The target is a CSD domain-containing protein from Alphaproteobacteria, possibly a single domain of it.

Target sequence: MKDEFESFAIGLESPPQGGFAITPDDGTDLPFVTRAINCGAAGTLHVTLANGSDVTLTIAAGIILPLRARRVWASGTTAAQIVGLH

Starting antibody Fv, with heavy (H:) and light (L:) chains each numbered sequentially: VH: QVQLQESGPGLVKPSETLSLTCTVSGGSISSDYYTWGWIRQPPGKGLEWIGSILSTGDAQYNPSLKSRVTISVDTSKNQFSLKMNSMTAADTAVYYCAREDYYGLLDPDGDLWIVFDYWGQGTLVTVSS VL: QSALTQPPSVSGAPGQRVAISCTGSSANIGALDFVHWYQQLPRTAPKLLIYGNNKRPSGVPDRFSGSQSGTSASLVITGLQPEDEADYFCQSFDLSLAAQVFGTGTKVTVL

Folding the sequences together gives this model.
Amino acid sequence: MKDEFESFAIGLESPPQGGFAITPDDGTDLPFVTRAINCGAAGTLHVTLANGSDVTLTIAAGIILPLRARRVWASGTTAAQIVGLH
Amino acid sequence: QVQLQESGPGLVKPSETLSLTCTVSGGSISSDYYTWGWIRQPPGKGLEWIGSILSTGDAQYNPSLKSRVTISVDTSKNQFSLKMNSMTAADTAVYYCAREDYYGLLDPDGDLWIVFDYWGQGTLVTVSS
Amino acid sequence: QSALTQPPSVSGAPGQRVAISCTGSSANIGALDFVHWYQQLPRTAPKLLIYGNNKRPSGVPDRFSGSQSGTSASLVITGLQPEDEADYFCQSFDLSLAAQVFGTGTKVTVL
Repeated sequence: MKDEFESFAIGLESPPQGGFAITPDDGTDLPFVTRAINCGAAGTLHVTLANGSDVTLTIAAGIILPLRARRVWASGTTAAQIVGLH
Repeated sequence: QVQLQESGPGLVKPSETLSLTCTVSGGSISSDYYTWGWIRQPPGKGLEWIGSILSTGDAQYNPSLKSRVTISVDTSKNQFSLKMNSMTAADTAVYYCAREDYYGLLDPDGDLWIVFDYWGQGTLVTVSS
Repeated sequence: QSALTQPPSVSGAPGQRVAISCTGSSANIGALDFVHWYQQLPRTAPKLLIYGNNKRPSGVPDRFSGSQSGTSASLVITGLQPEDEADYFCQSFDLSLAAQVFGTGTKVTVL
């Protein structure tokens, strides 16, 4: 492989810096508040944001949304391969 | 230098479908680092994001427009396109295509900013009988 | 319906300071803590001017600066020059609209 960033696609599941895999969970906050969320499989995201707002949004595969999330809920989340950036 | 240019009809009748194409030159639409967007500006008013597409064909839409908008990509022609159904007078606007860039994606500090860094010149679409 | 409100116009003489407000809400700037700014010269496309509240892309003069606090942001132009006469738009993301959003736009007039 030439350069690890040449193989990067928009919406990579594990970016080189600040990325972490997210398992949606109704009972546990994320280990970090995100700056953005990406997914590998499209669907809905049910999130609680750092300011306490509770929202459900649609996200297409590979798209990065600029969400400051503190929890990704299992209920209401149908997107998969979710990655947070912190 | 990447350059974007919109093309398509300047006049559309009410209830008909708008079809616009953006041609990218000086760079590849298949790049793994960019998303490609459509934004419109009604005369004398602010800007409205319509949607953005990856070279994979996966698109994110403004929910207020999603029911009548389709964005597509043709990597072999280095183009992406907008179709908007059921046009009304309220849809009269200058339509821009733009590159959506991710500033800081490769930055070890981890800050990330999603911006529109290159825009086409825009094309006026008038909806009139 | 615009989620971000700006004054329709501001003016100043060459060399003066002008400030442009971008007023949002807890559903956008207050939740996401970012604003970008675009400059649109007459009959041209918008150009990225400020990103991440206060950062200048290469080629943007340091007389342009930005700030964000709470639900609002501000763009400041010092040493106003005739070529700064343009429309200026702020941008963020709105949680209620689930969309990227732009401000209503401000025309800067150089007297």

All structures, and all gains, losses and ties in binding, are computational estimates rather than measurements.

The first round tests H:L112G, removing a CDR-H3 leucine that grazes target residues R35, A36, I64 and L85 (target residues carry no prefix). Carrying this swap, the binder is predicted to attach far less firmly. The variant has no reliable placement on the target. Such light contacts hardly explain the loss, but glycine may leave the loop too flexible.

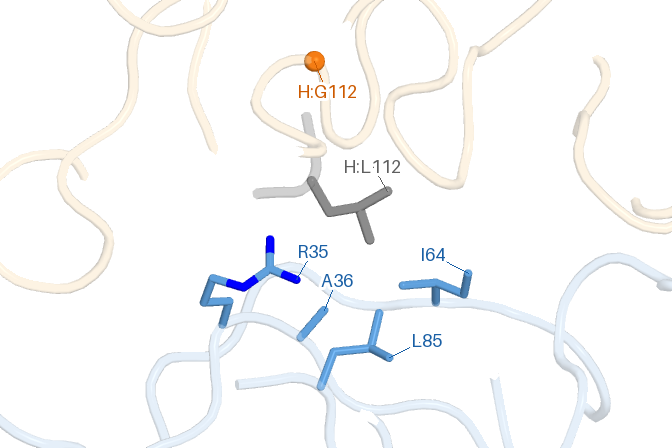
H:L112G near target R35, A36, I64 and L85, with the old side chain gray, the new one orange and target residues blue. Throughout, dashed lines are the polar contacts of just the one model drawn; the text goes by what most predictions agree on, which may be fewer bonds.

Round 2 tests L:L95S in CDR-L3, where leucine rests against L49 and V55. The modeled complex suggests that this swap tightens binding, and it becomes the baseline. Serine keeps only the L49 contact, and the binder shifts: H:L112 reaches P66, L:L32 gains P66 and L67, and H:I114 loses I64. The smaller side chain may let neighboring loops settle against the target's hydrophobic loop.

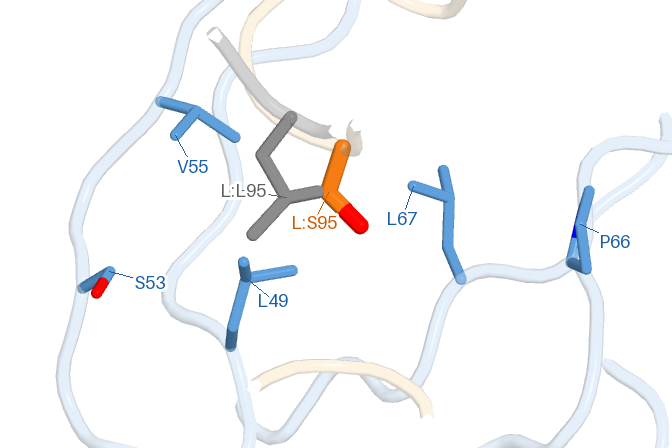
L:L95S with target L49, S53, V55, P66 and L67.

Round 3 enlarges a CDR-H3 aromatic with H:Y102W; the tyrosine lies against F5 and I64. If this swap is made, predicted binding is comparable, so the baseline stands. Tryptophan keeps I64 but loses F5, while H:L112 picks up R35. These changes may offset each other.

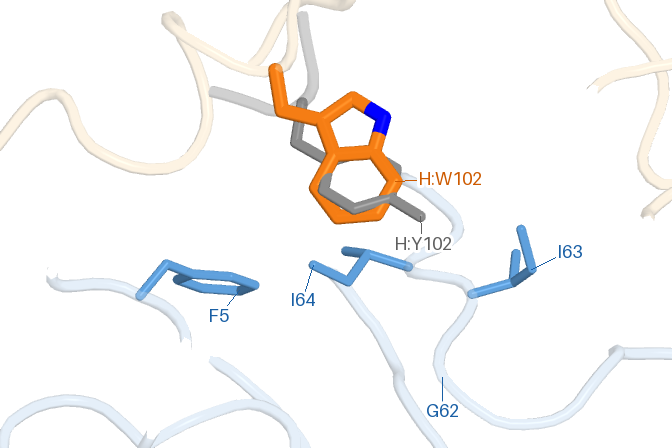
H:Y102W with target F5, G62, I63 and I64.

Round 4 tests L:L32N in CDR-L1. This leucine contacts P66, L67 and R68, and its backbone hydrogen-bonds to R68. What the swap produces in the model is much weaker binding. No dependable arrangement of the complex emerges. Asparagine is close to leucine in size, but its polar amide probably suits the proline and leucine surface poorly.

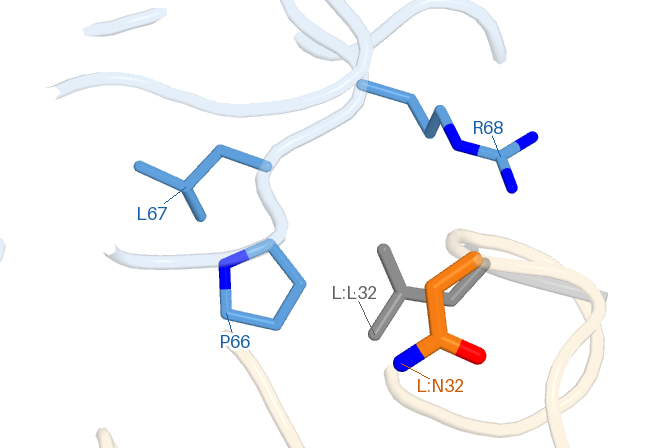
L:L32N beside target P66, L67 and R68.

Round 5 tests L:F93Q, replacing a CDR-L3 ring that sits on L65 and P66. With glutamine here, the binder is expected to hold the target far less firmly. Its position becomes uncertain, plausibly because a flexible, polar side chain cannot reproduce the ring's fit against two nonpolar residues.

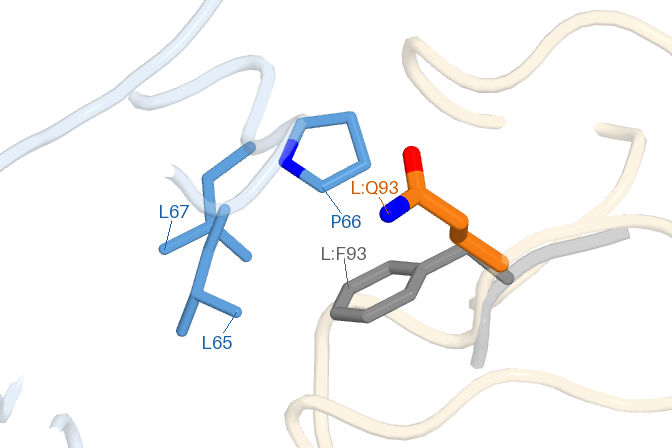
L:F93Q beside target L65, P66 and L67.

Round 6 replaces the same phenylalanine, over L65 and P66, by way of L:F93W. The modeling suggests that this swap greatly loosens binding relative to the baseline. Again the binder finds no well-defined seat. Aromatic character alone is apparently insufficient, and the larger indole may crowd the site.

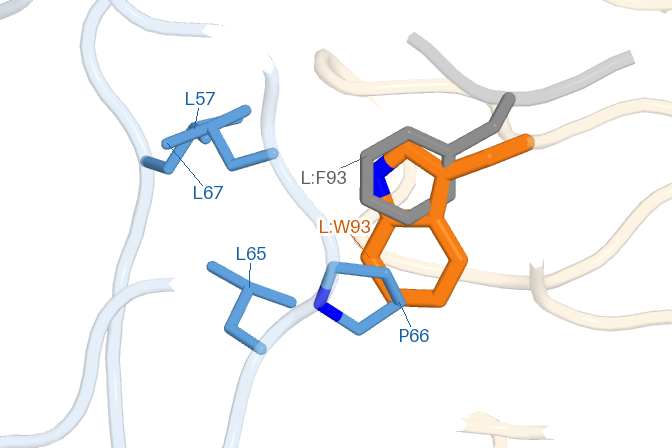
L:F93W with target L57, L65, P66 and L67.

Round 7 tests H:Y103L at a CDR-H3 tyrosine that has no consistent contact with the target. With this swap, computed binding is about the same, and the baseline is retained. Leucine reaches F5, but this added hydrophobic contact seems to contribute little.

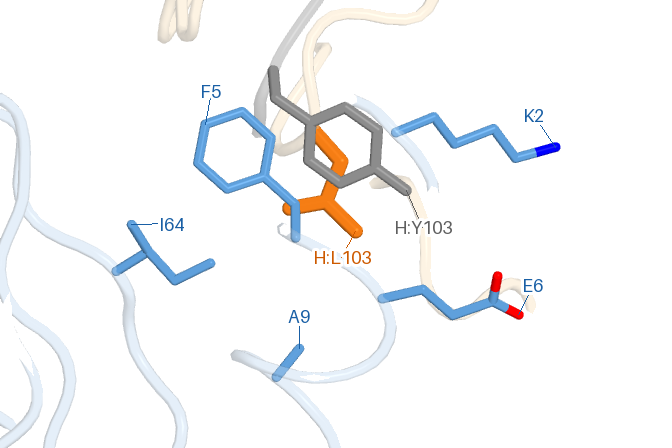
H:Y103L near target K2, F5, E6, A9 and I64.

Round 8 tests L:L32P, at the leucine that spans P66 to R68 and forms a backbone hydrogen bond with R68. The predicted result is far weaker binding. The complex cannot be modeled with confidence. Proline is nonpolar, but it is shorter and constrains the backbone, so like asparagine it probably fails to supply leucine's packing.

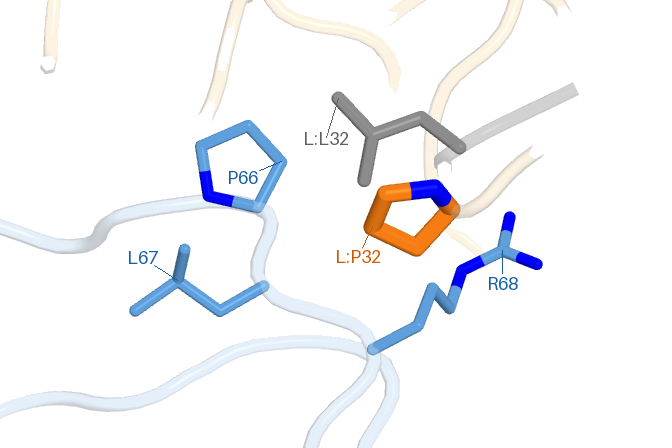
L:L32P beside target P66, L67 and R68.

Round 9 tests H:A59G in CDR-H2, where alanine only brushes A60. Carrying this swap, the binder is predicted to attach about as firmly as the baseline, which stays. Glycine brushes A60 too, while H:Q60 gains L65 and L:L32 loses L67. The methyl group appears dispensable.

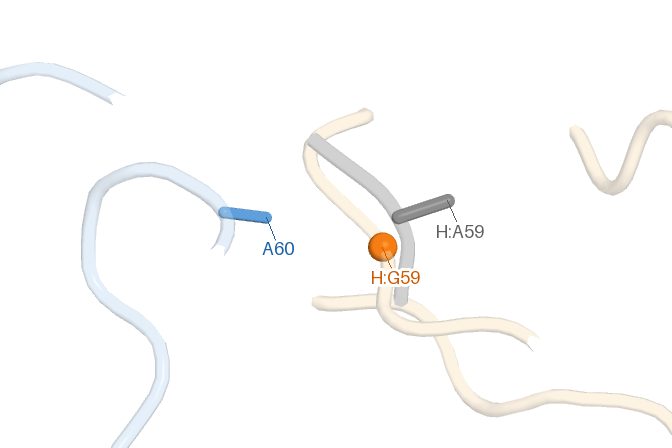
H:A59G next to target A60.

Round 10 lengthens a CDR-H3 acid with H:D109E; the aspartate makes no lasting target contact. The modeled complex suggests essentially no change in binding, and the swap is not kept. Although the binder shifts, glutamate finds no steady partner either, which probably explains the tie.

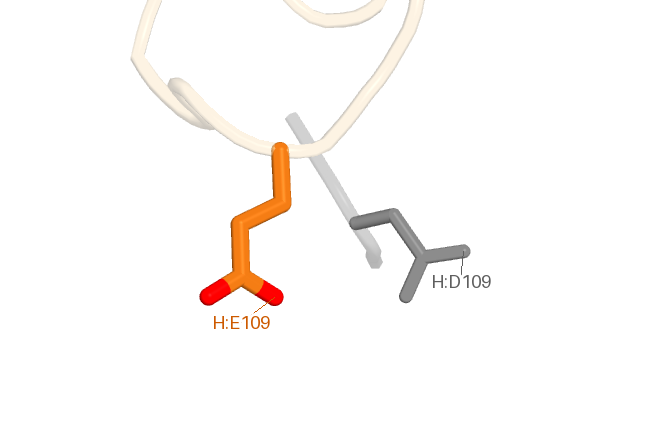
H:D109E, with no target residue close enough to be drawn.

Round 11 tests L:F93L, putting an aliphatic side chain in place of the ring on L65 and P66. If this swap is made, predicted binding is much poorer. No trustworthy binding geometry results. Taken with glutamine and tryptophan, this suggests that the site depends on phenylalanine's particular size and flat shape as well as its hydrophobicity.

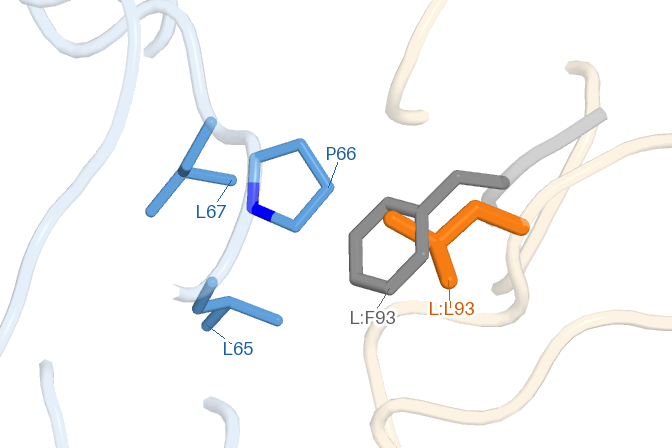
L:F93L beside target L65, P66 and L67.

Round 12 tests L:L32E, introducing a negative charge where leucine touches P66, L67 and R68. What this produces is far weaker modeled binding. The binder's placement is unresolved. Glutamate could in principle pair with R68, but L:D33 already does so in the starting design, and the loss of leucine's nonpolar fit probably dominates.

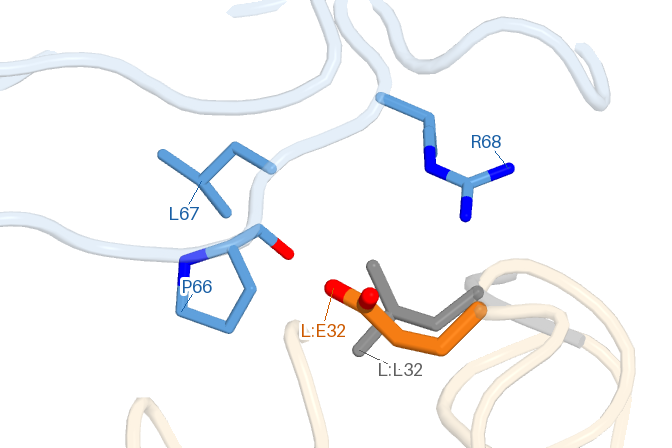
L:L32E beside target P66, L67 and R68.

Round 13 tests H:L105F in CDR-H3, at a leucine with no stable target contact in the baseline. With phenylalanine, the binder is expected to attach with similar firmness, so leucine stays. The ring reaches F8 and L85. The site apparently has room for it, though the contacts do not explain why it brings no gain.

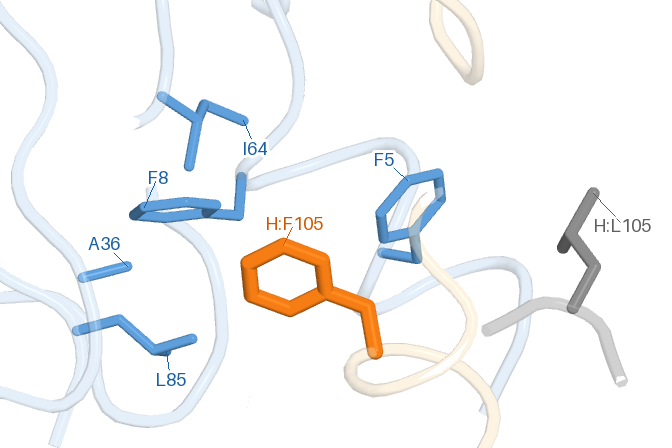
H:L105F with target F5, F8, A36, I64 and L85.

Round 14 tests H:Y103V, again at the CDR-H3 tyrosine that lacks a steady partner. The modeled complex suggests that this swap tightens binding, and it joins L:L95S in the baseline. Valine makes no consistent target contact, but the binder shifts. H:Q60 gains L65, H:L112 and L:F34 lose P66, and L:L32 loses L67. These contacts do not account for the gain. Since leucine was neutral here, valine's short, β-branched side chain may act through the shape of the loop.

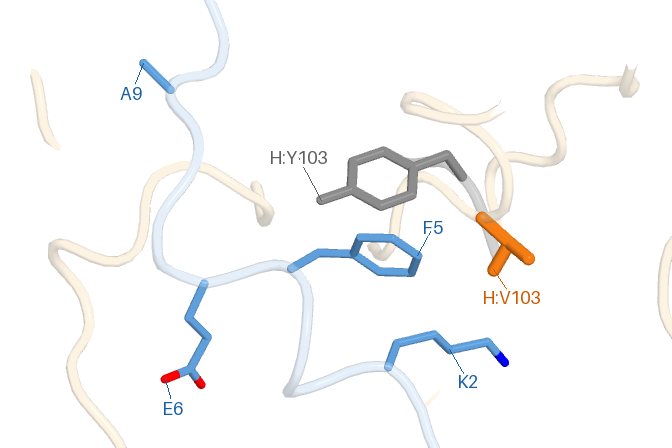
H:Y103V near target K2, F5, E6 and A9.

Round 15 tests H:D107Q in CDR-H3, where the aspartate's backbone hydrogen-bonds to R35. If this swap is made, computed binding is comparable, and the baseline is unchanged. Glutamine keeps the bond, as expected for a main-chain interaction, so the negative charge seems unnecessary.

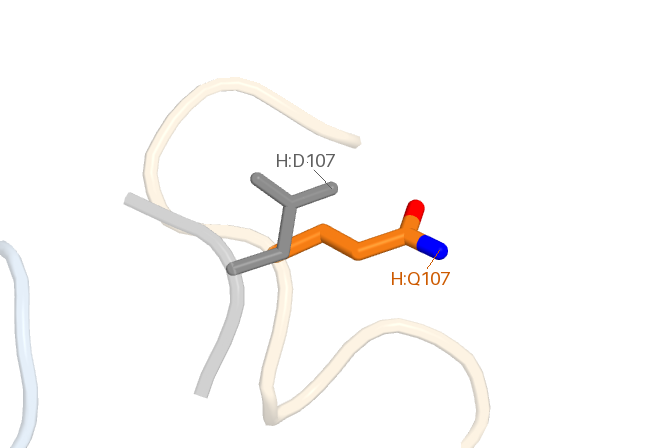
H:D107Q, shown without target residues because none is close enough.

Round 16 tests H:Y33F in CDR-H1. The tyrosine leans on F8 and hydrogen-bonds to its backbone. What removing the hydroxyl produces is essentially unaltered predicted binding, and the swap is not adopted. Phenylalanine holds no steady target contact, which suggests that the hydroxyl positions the ring but that this interaction adds little overall.

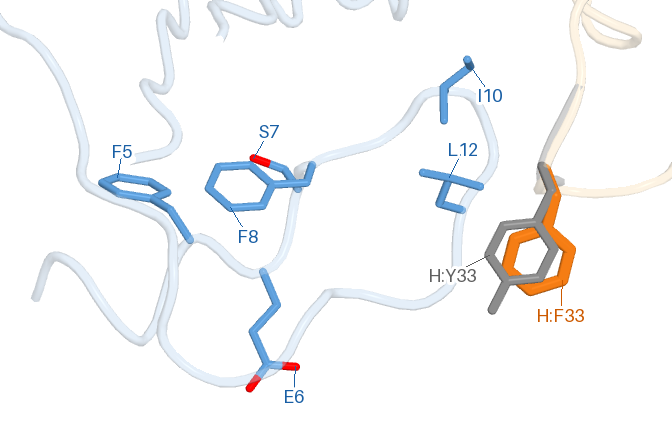
H:Y33F with target F5, E6, S7, F8, I10 and L12.

The best design carries L:L95S and H:Y103V. It is predicted to bind far better than the starting antibody, and its interface is modeled with confidence.

Final sequence: VH: QVQLQESGPGLVKPSETLSLTCTVSGGSISSDYYTWGWIRQPPGKGLEWIGSILSTGDAQYNPSLKSRVTISVDTSKNQFSLKMNSMTAADTAVYYCAREDYVGLLDPDGDLWIVFDYWGQGTLVTVSS VL: QSALTQPPSVSGAPGQRVAISCTGSSANIGALDFVHWYQQLPRTAPKLLIYGNNKRPSGVPDRFSGSQSGTSASLVITGLQPEDEADYFCQSFDSSLAAQVFGTGTKVTVL

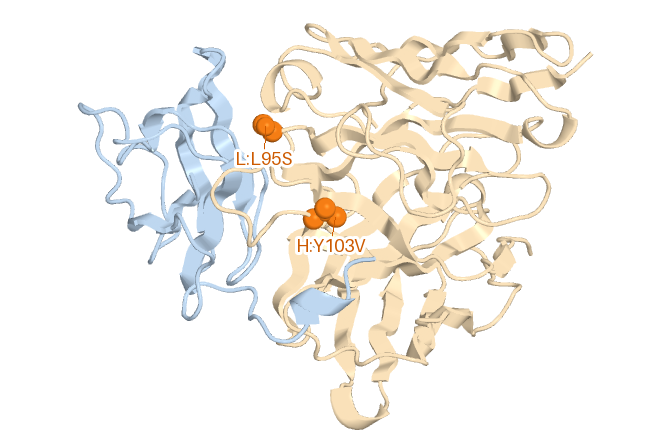
The whole final complex, with the target pale blue, the binder pale orange and the side chains changed from the start as orange spheres.

The predictions favor a binder that fits closely around the target's largely hydrophobic loop from G62 to R68. The clearest preferences are phenylalanine at L:93, over L65 and P66, and leucine at L:32, against P66. Leucine at H:112 is also strongly favored over glycine, perhaps for loop support. In the final model, H:L54, H:Y102, H:L105 and H:I114 add nonpolar cover along G62 to P66.

Polar contacts surround this core. L:D33 and H:R99 form salt bridges with R68 and D3, H:Q60 hydrogen-bonds to the backbone of T58 and A60, and main-chain bonds link H:D107 and H:G110 to R35, and L:S26 and L:G30 to N51. Of these residues, only H:D107 was varied.

Both predicted gains come from smaller side chains, serine at L:95 and valine at H:103, each with a shift of the binder. New hydrophobic contacts with F5, F8 or L85 bring no computed benefit, and H:33, H:59, H:102, H:105, H:107 and H:109 tolerate the swaps tried. The predictions argue against a polar, larger or aliphatic replacement for L:F93, a polar, acidic or proline replacement for L:L32, and glycine at H:112.